A surface that mixes hydrophobic side chains with polar groups is awkward to bind: a partner must cover the former while replacing the hydrogen bonds that the latter make with water. The bacterial protein Cpp4 presents such a site across several strands and adjoining loops. Every structure and binding outcome described here comes from computation, not from experiment.

The target sequence is: MRTEYKHNPPIPYSLHDMRVKKIIIQDQTIALEFEDGYEKLTEPFEQVEGNITIEGVDFDCTCVMLQSKWGNYGKFNGEKLELEHFIKRYKNYSFEIVNELYGYNQVLYSGYLSILETEDLVQMDISIYFTGKIIYDTKE

The starting minibinder, of 70 residues, is: MELKEDMSLEELVEKAEENEPNLVLVNYRGKIGYALVSLDSIYPTGKFPSEVLRALAIFQENMREVLEKR

The binder's first strand pairs with the backbone of target Glu100 and Tyr102, while its second helix lies across the target's strands. Each variant is made from the running best and compared with it.

## Position 62

With asparagine 62 to histidine, the predicted interaction with the target is preserved. Histidine keeps the hydrogen bond to target Ser127 and adds others to target Gln106 and the Cys61 backbone. These extra contacts bring no evident benefit, and the starting design stands.

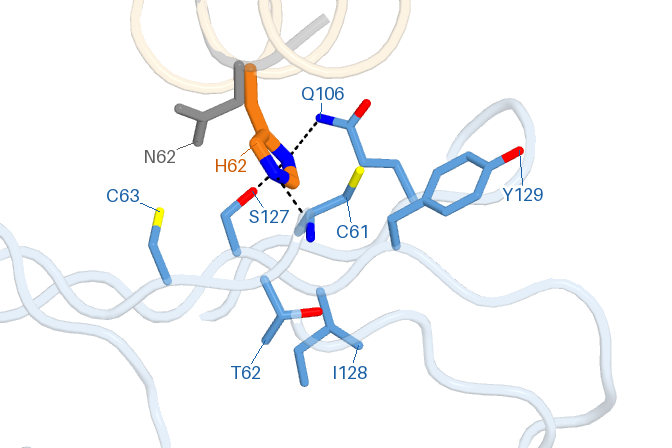
Asparagine 62 (gray) to histidine (orange), with target Cys61, Gln106 and Ser127 in blue. Only one of the repeated predictions is pictured each time, with dashes for its possible hydrogen bonds; some don't hold up in repeat predictions, and the text doesn't count them.

## Position 66

On this prediction, valine 66 to asparagine makes binding stronger. Valine rests against target Cys61 and Tyr129; asparagine gives up Tyr129 but hydrogen-bonds to the Cys61 backbone and to target Gln106. An amide probably suits these polar partners better than a hydrocarbon does. The edit is carried forward.

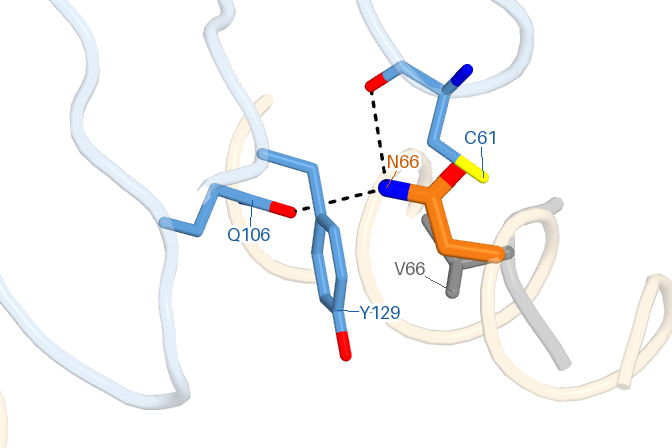
Valine 66 to asparagine, beside target Cys61, Gln106 and Tyr129.

## Positions 54 and 58

Set against the running best, arginine 54 to glutamate with isoleucine 58 to valine is indistinguishable in modelled binding. Arginine's salt bridge to target Asp125 and hydrogen bond to Ser110 disappear, while valine still meets target Met65 and Leu108. The salt bridge seems dispensable. Neither edit is kept.

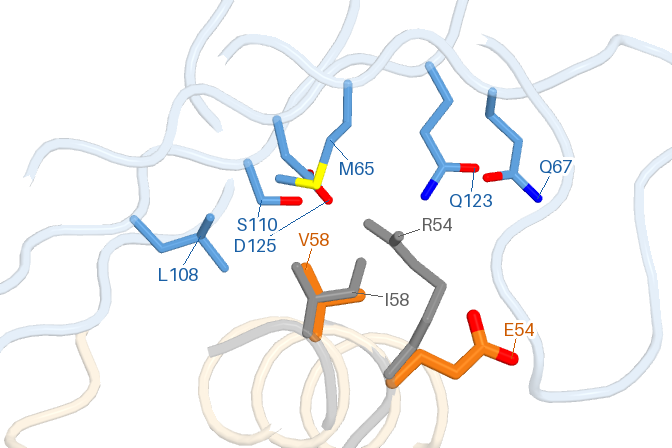
Arginine 54 to glutamate and isoleucine 58 to valine, near target Met65, Leu108, Ser110 and Asp125.

## Position 56

For leucine 56 to methionine, the prediction is, in a word, worse. Both side chains lie against target Leu101, so the contacts offer little explanation, although branched leucine may fit more snugly than flexible methionine. Leucine stays.

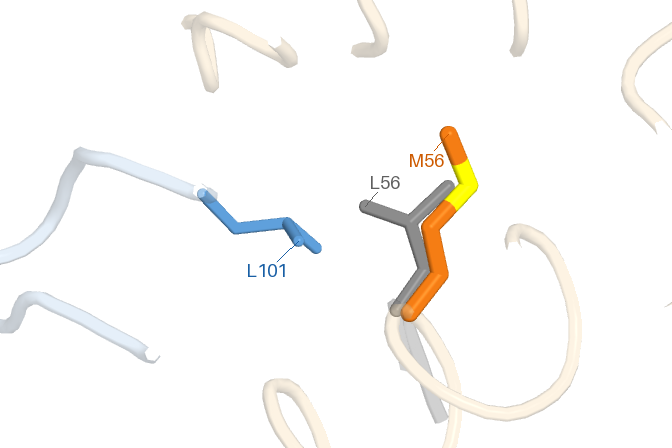
Leucine 56 to methionine, beside target Leu101.

## Positions 9 and 56

The computed verdict on leucine 9 to phenylalanine with leucine 56 to arginine is a large loss, and the binder cannot be placed reliably. Previously, binder Leu9 only grazes target Tyr5, whereas Leu56 sits against target Leu101. Burying a charge there is a plausible cause, but the edits are not separated. Both are discarded.

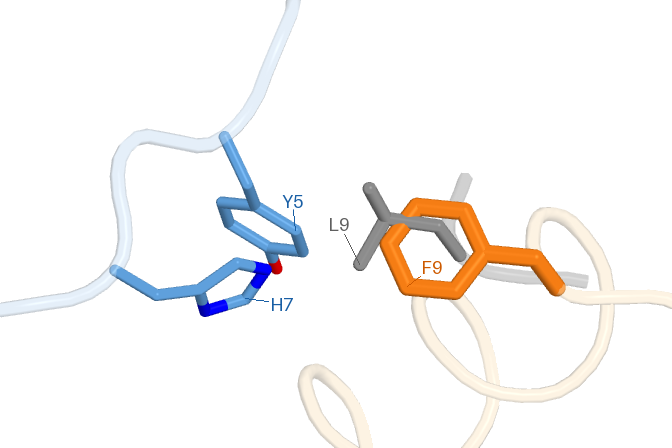
Leucine 9 to phenylalanine, near target Tyr5 and His7.

## Positions 28 and 29

The variant combining tyrosine 28 to serine and arginine 29 to lysine is expected to bind about equally well. Serine hydrogen-bonds to target Asn99, which tyrosine only brushes, and lysine takes arginine's place against target His16. The running best is unchanged.

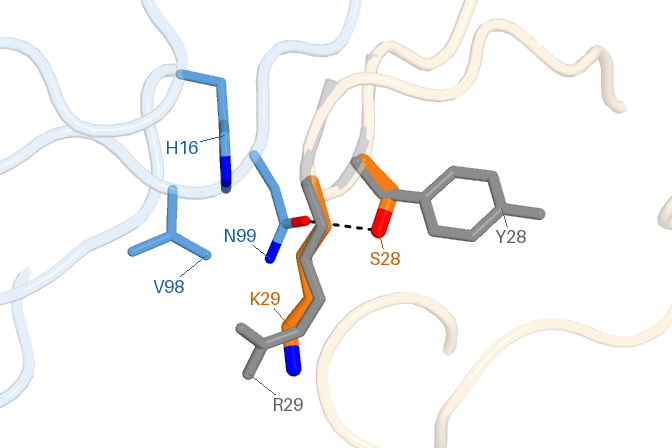
Tyrosine 28 to serine and arginine 29 to lysine, with target His16, Val98 and Asn99.

## Position 30

With glycine 30 to glutamine, the modelled interaction is maintained. Glycine scarcely reaches target Ser14 and His16, while glutamine extends to hydrogen-bond with target Glu39. Such a bond from a loop may only replace one to water. The edit is not kept.

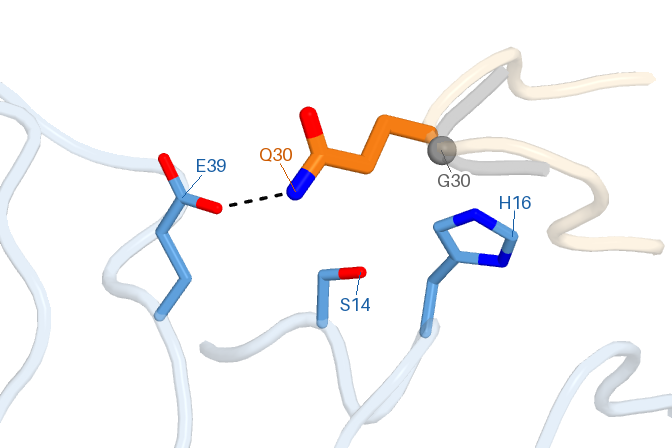
Glycine 30 to glutamine, near target Ser14, His16 and Glu39.

## Position 59

Phenylalanine 59 to isoleucine would, as predicted, make binding weaker. The ring spans target Leu101, Tyr102, Gly103, Gln106 and Leu108, whereas isoleucine reaches only Leu101. Binder Asn66 also loses its hydrogen bond to target Gln106. This patch apparently needs the breadth of the ring, which is retained.

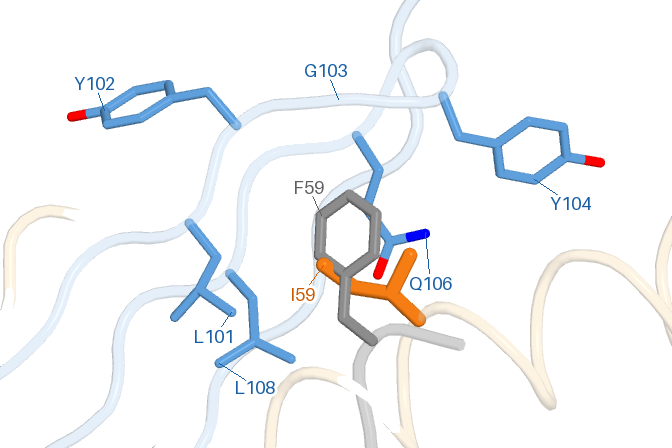
Phenylalanine 59 to isoleucine, among target Leu101, Tyr102, Gln106 and Leu108.

## Positions 29 and 58

When arginine 29 to lysine with isoleucine 58 to alanine is compared with the running best, computed binding is much the same. Lysine stays against target His16, but alanine loses target Met65 and hardly reaches Leu108. Bulk at position 58 seems to contribute little. Neither edit is adopted.

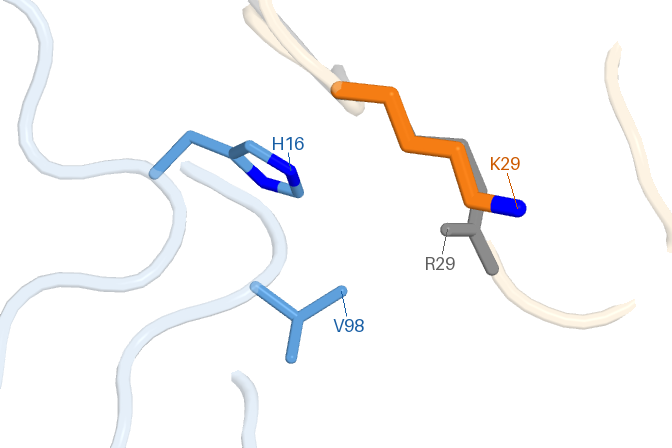
Arginine 29 to lysine, beside target His16 and Val98.

## Positions 55 and 67

One word sums up the prediction for alanine 55 to asparagine with leucine 67 to glutamate: better. Asparagine keeps alanine's contact with target Leu101 and adds hydrogen bonds to target Asn99 and Ser110, while glutamate gives up leucine's contact with target Tyr104. Binder Arg29 also gains contacts with target Val98 and Asn99. The new hydrogen bonds may explain the gain, although neither edit is tested alone. Both are carried forward.

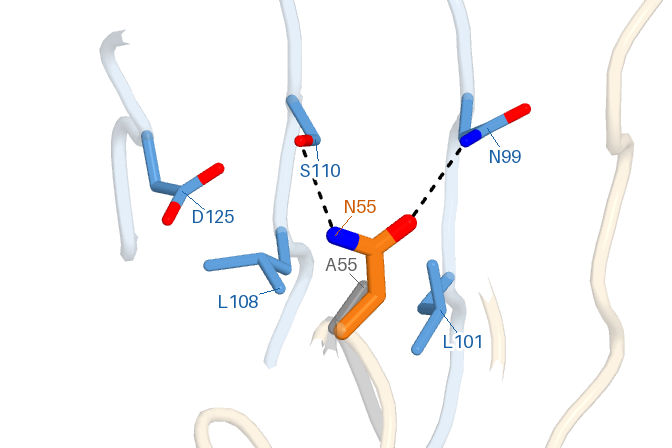
Alanine 55 to asparagine, among target Asn99, Leu101 and Ser110.

## Positions 29 and 66

For arginine 29 to lysine with asparagine 66 to aspartate, the predicted result is a heavy loss, with no dependable bound arrangement. In the running best, Arg29 contacts target His16, Val98 and Asn99, and Asn66 contacts target Cys61 and Gln106. Since earlier variants tolerate the lysine, suspicion falls on aspartate, which adds a charge and removes the amide's hydrogen-bond donor. Both edits are dropped.

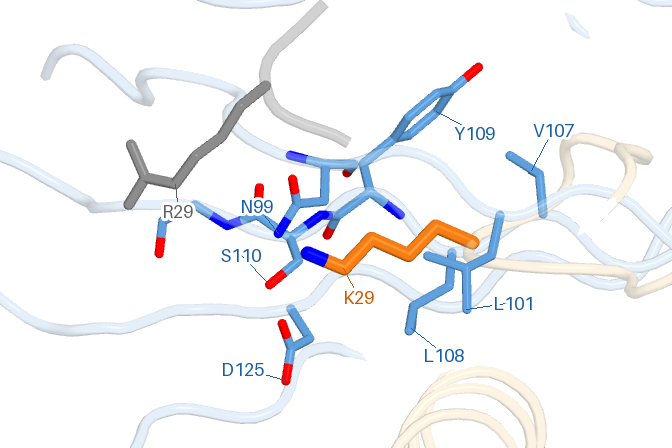
Arginine 29 to lysine, with the variant superimposed on the earlier design's pose and target Asn99, Leu101 and Ser110 drawn.

## Positions 22 and 58

The variant with asparagine 22 to phenylalanine and isoleucine 58 to phenylalanine is expected to bind far worse, and its placement is uncertain. The original residues lie against target Tyr104 and against target Met65 and Leu108, respectively. Either new ring could crowd the interface, and neither is kept.

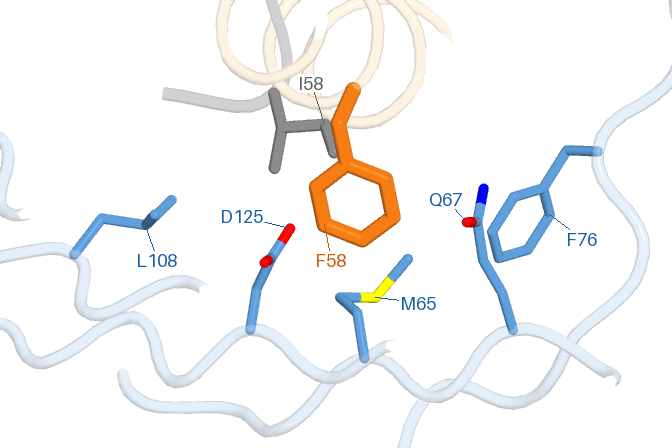
Isoleucine 58 to phenylalanine, near target Met65, Phe76 and Leu108.

## Positions 24 and 55

With valine 24 to alanine and asparagine 55 to phenylalanine, the computed interaction is greatly weakened. Alanine loses valine's contact with target Leu101. Phenylalanine covers target Asn99 and Ser110 without the former hydrogen bonds, and binder Ile58 leaves target Leu108. Lost packing and unsatisfied polar groups may both contribute. The variant is set aside.

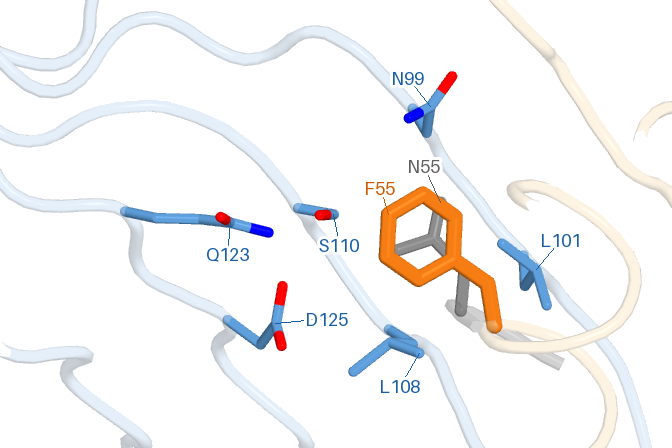
Asparagine 55 to phenylalanine, among target Asn99, Leu101 and Ser110.

## Positions 21 and 54

On this prediction, proline 21 to methionine with arginine 54 to valine strengthens binding. Arginine by now only skims target Gln67, Gly74 and Gln123, and proline, methionine and valine make no lasting target contact. The gain therefore looks indirect: binder Asn22 now meets target Gly103 and hydrogen-bonds to the Tyr104 backbone, and binder Leu9 reaches target Pro9, although binder Arg29 loses its backbone hydrogen bonds. Removing proline may let the adjoining strand settle, but neither edit is isolated. Both are carried forward.

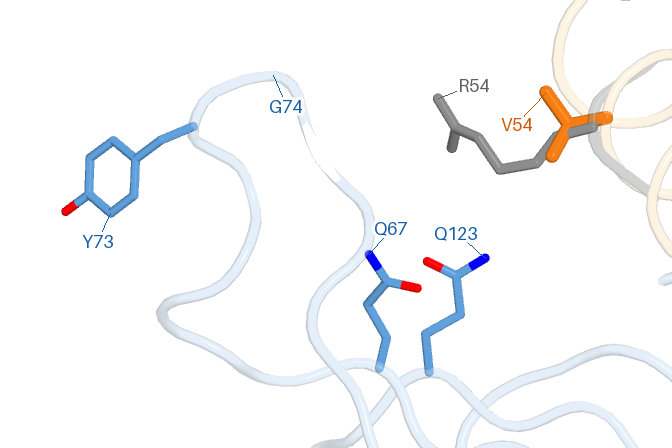
Arginine 54 to valine, near target Gln67, Gly74 and Gln123.

## Positions 24 and 29

Set beside the running best, valine 24 to phenylalanine with arginine 29 to tyrosine is far inferior in predicted binding. Tyrosine keeps target His16 and makes backbone hydrogen bonds to target Val98 and Asn99. Phenylalanine, however, trades target Leu101 for Tyr102 and Gly103, binder Asn22 loses its new contacts, and binder Ile58 leaves target Leu108. The ring may be too large for valine's place. Neither edit is kept.

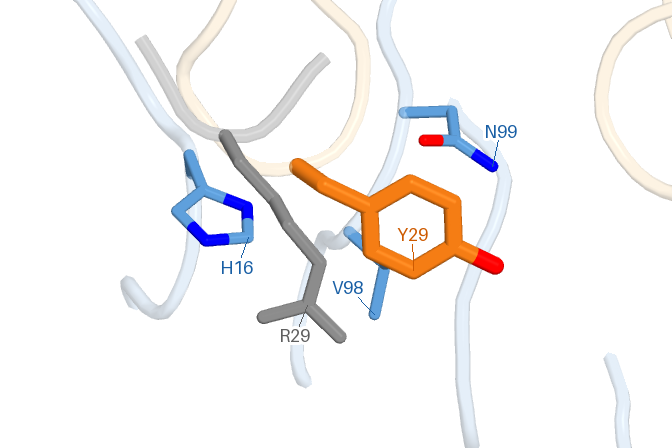
Arginine 29 to tyrosine, beside target His16, Val98 and Asn99.

## Position 32

The modelled effect of isoleucine 32 to valine is, in short, neutral. Isoleucine makes only glancing contact with target Ile11 and valine makes no stable contact, so there seems little to lose. The running best stands.

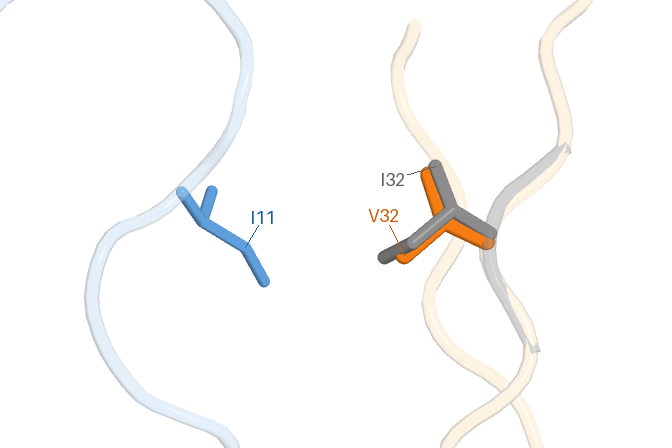
Isoleucine 32 to valine, near target Ile11.

## The resulting design

The best design overall combines proline 21 to methionine, arginine 54 to valine, alanine 55 to asparagine, valine 66 to asparagine and leucine 67 to glutamate. It is predicted to bind far better than the start, and its interface is modelled with confidence.

Its sequence is: MELKEDMSLEELVEKAEENEMNLVLVNYRGKIGYALVSLDSIYPTGKFPSEVLVNLAIFQENMRENEEKR

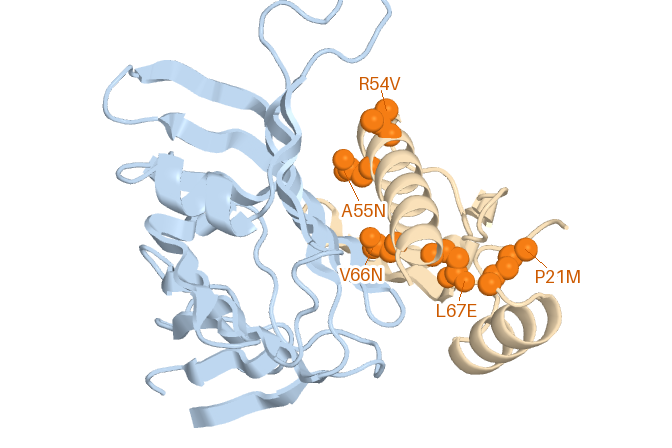
The final complex, with the target pale blue, the binder pale orange and side chains that differ from the start as orange spheres.

Against Cpp4, the predictions favor a binder that pairs the backbone of Leu25 and Asn27 with target Tyr102 and Glu100, and surrounds target Leu101 with hydrophobic side chains. Binder Val24, Val26, Leu56 and Phe59 provide this cover, with single edits supporting leucine over methionine at 56 and phenylalanine over isoleucine at 59.

Beside this core, they favor neutral amides: at binder position 66, against target Cys61, and probably at 55, bonding to target Asn99 and Ser110. The hydrogen bonds first seen for binder Asn66 are absent from the final model, so the reason for its advantage remains tentative. Added hydrogen bonds at binder positions 28, 30 and 62 bring no evident gain, and smaller side chains at 58 are tolerated.

The predictions disfavor variants with arginine at 56, aspartate at 66, alanine or phenylalanine at 24, or phenylalanine at 22, 55 or 58. Each of these warnings rests on paired edits, but together they argue against new charge or large changes in size where the binder already fits closely.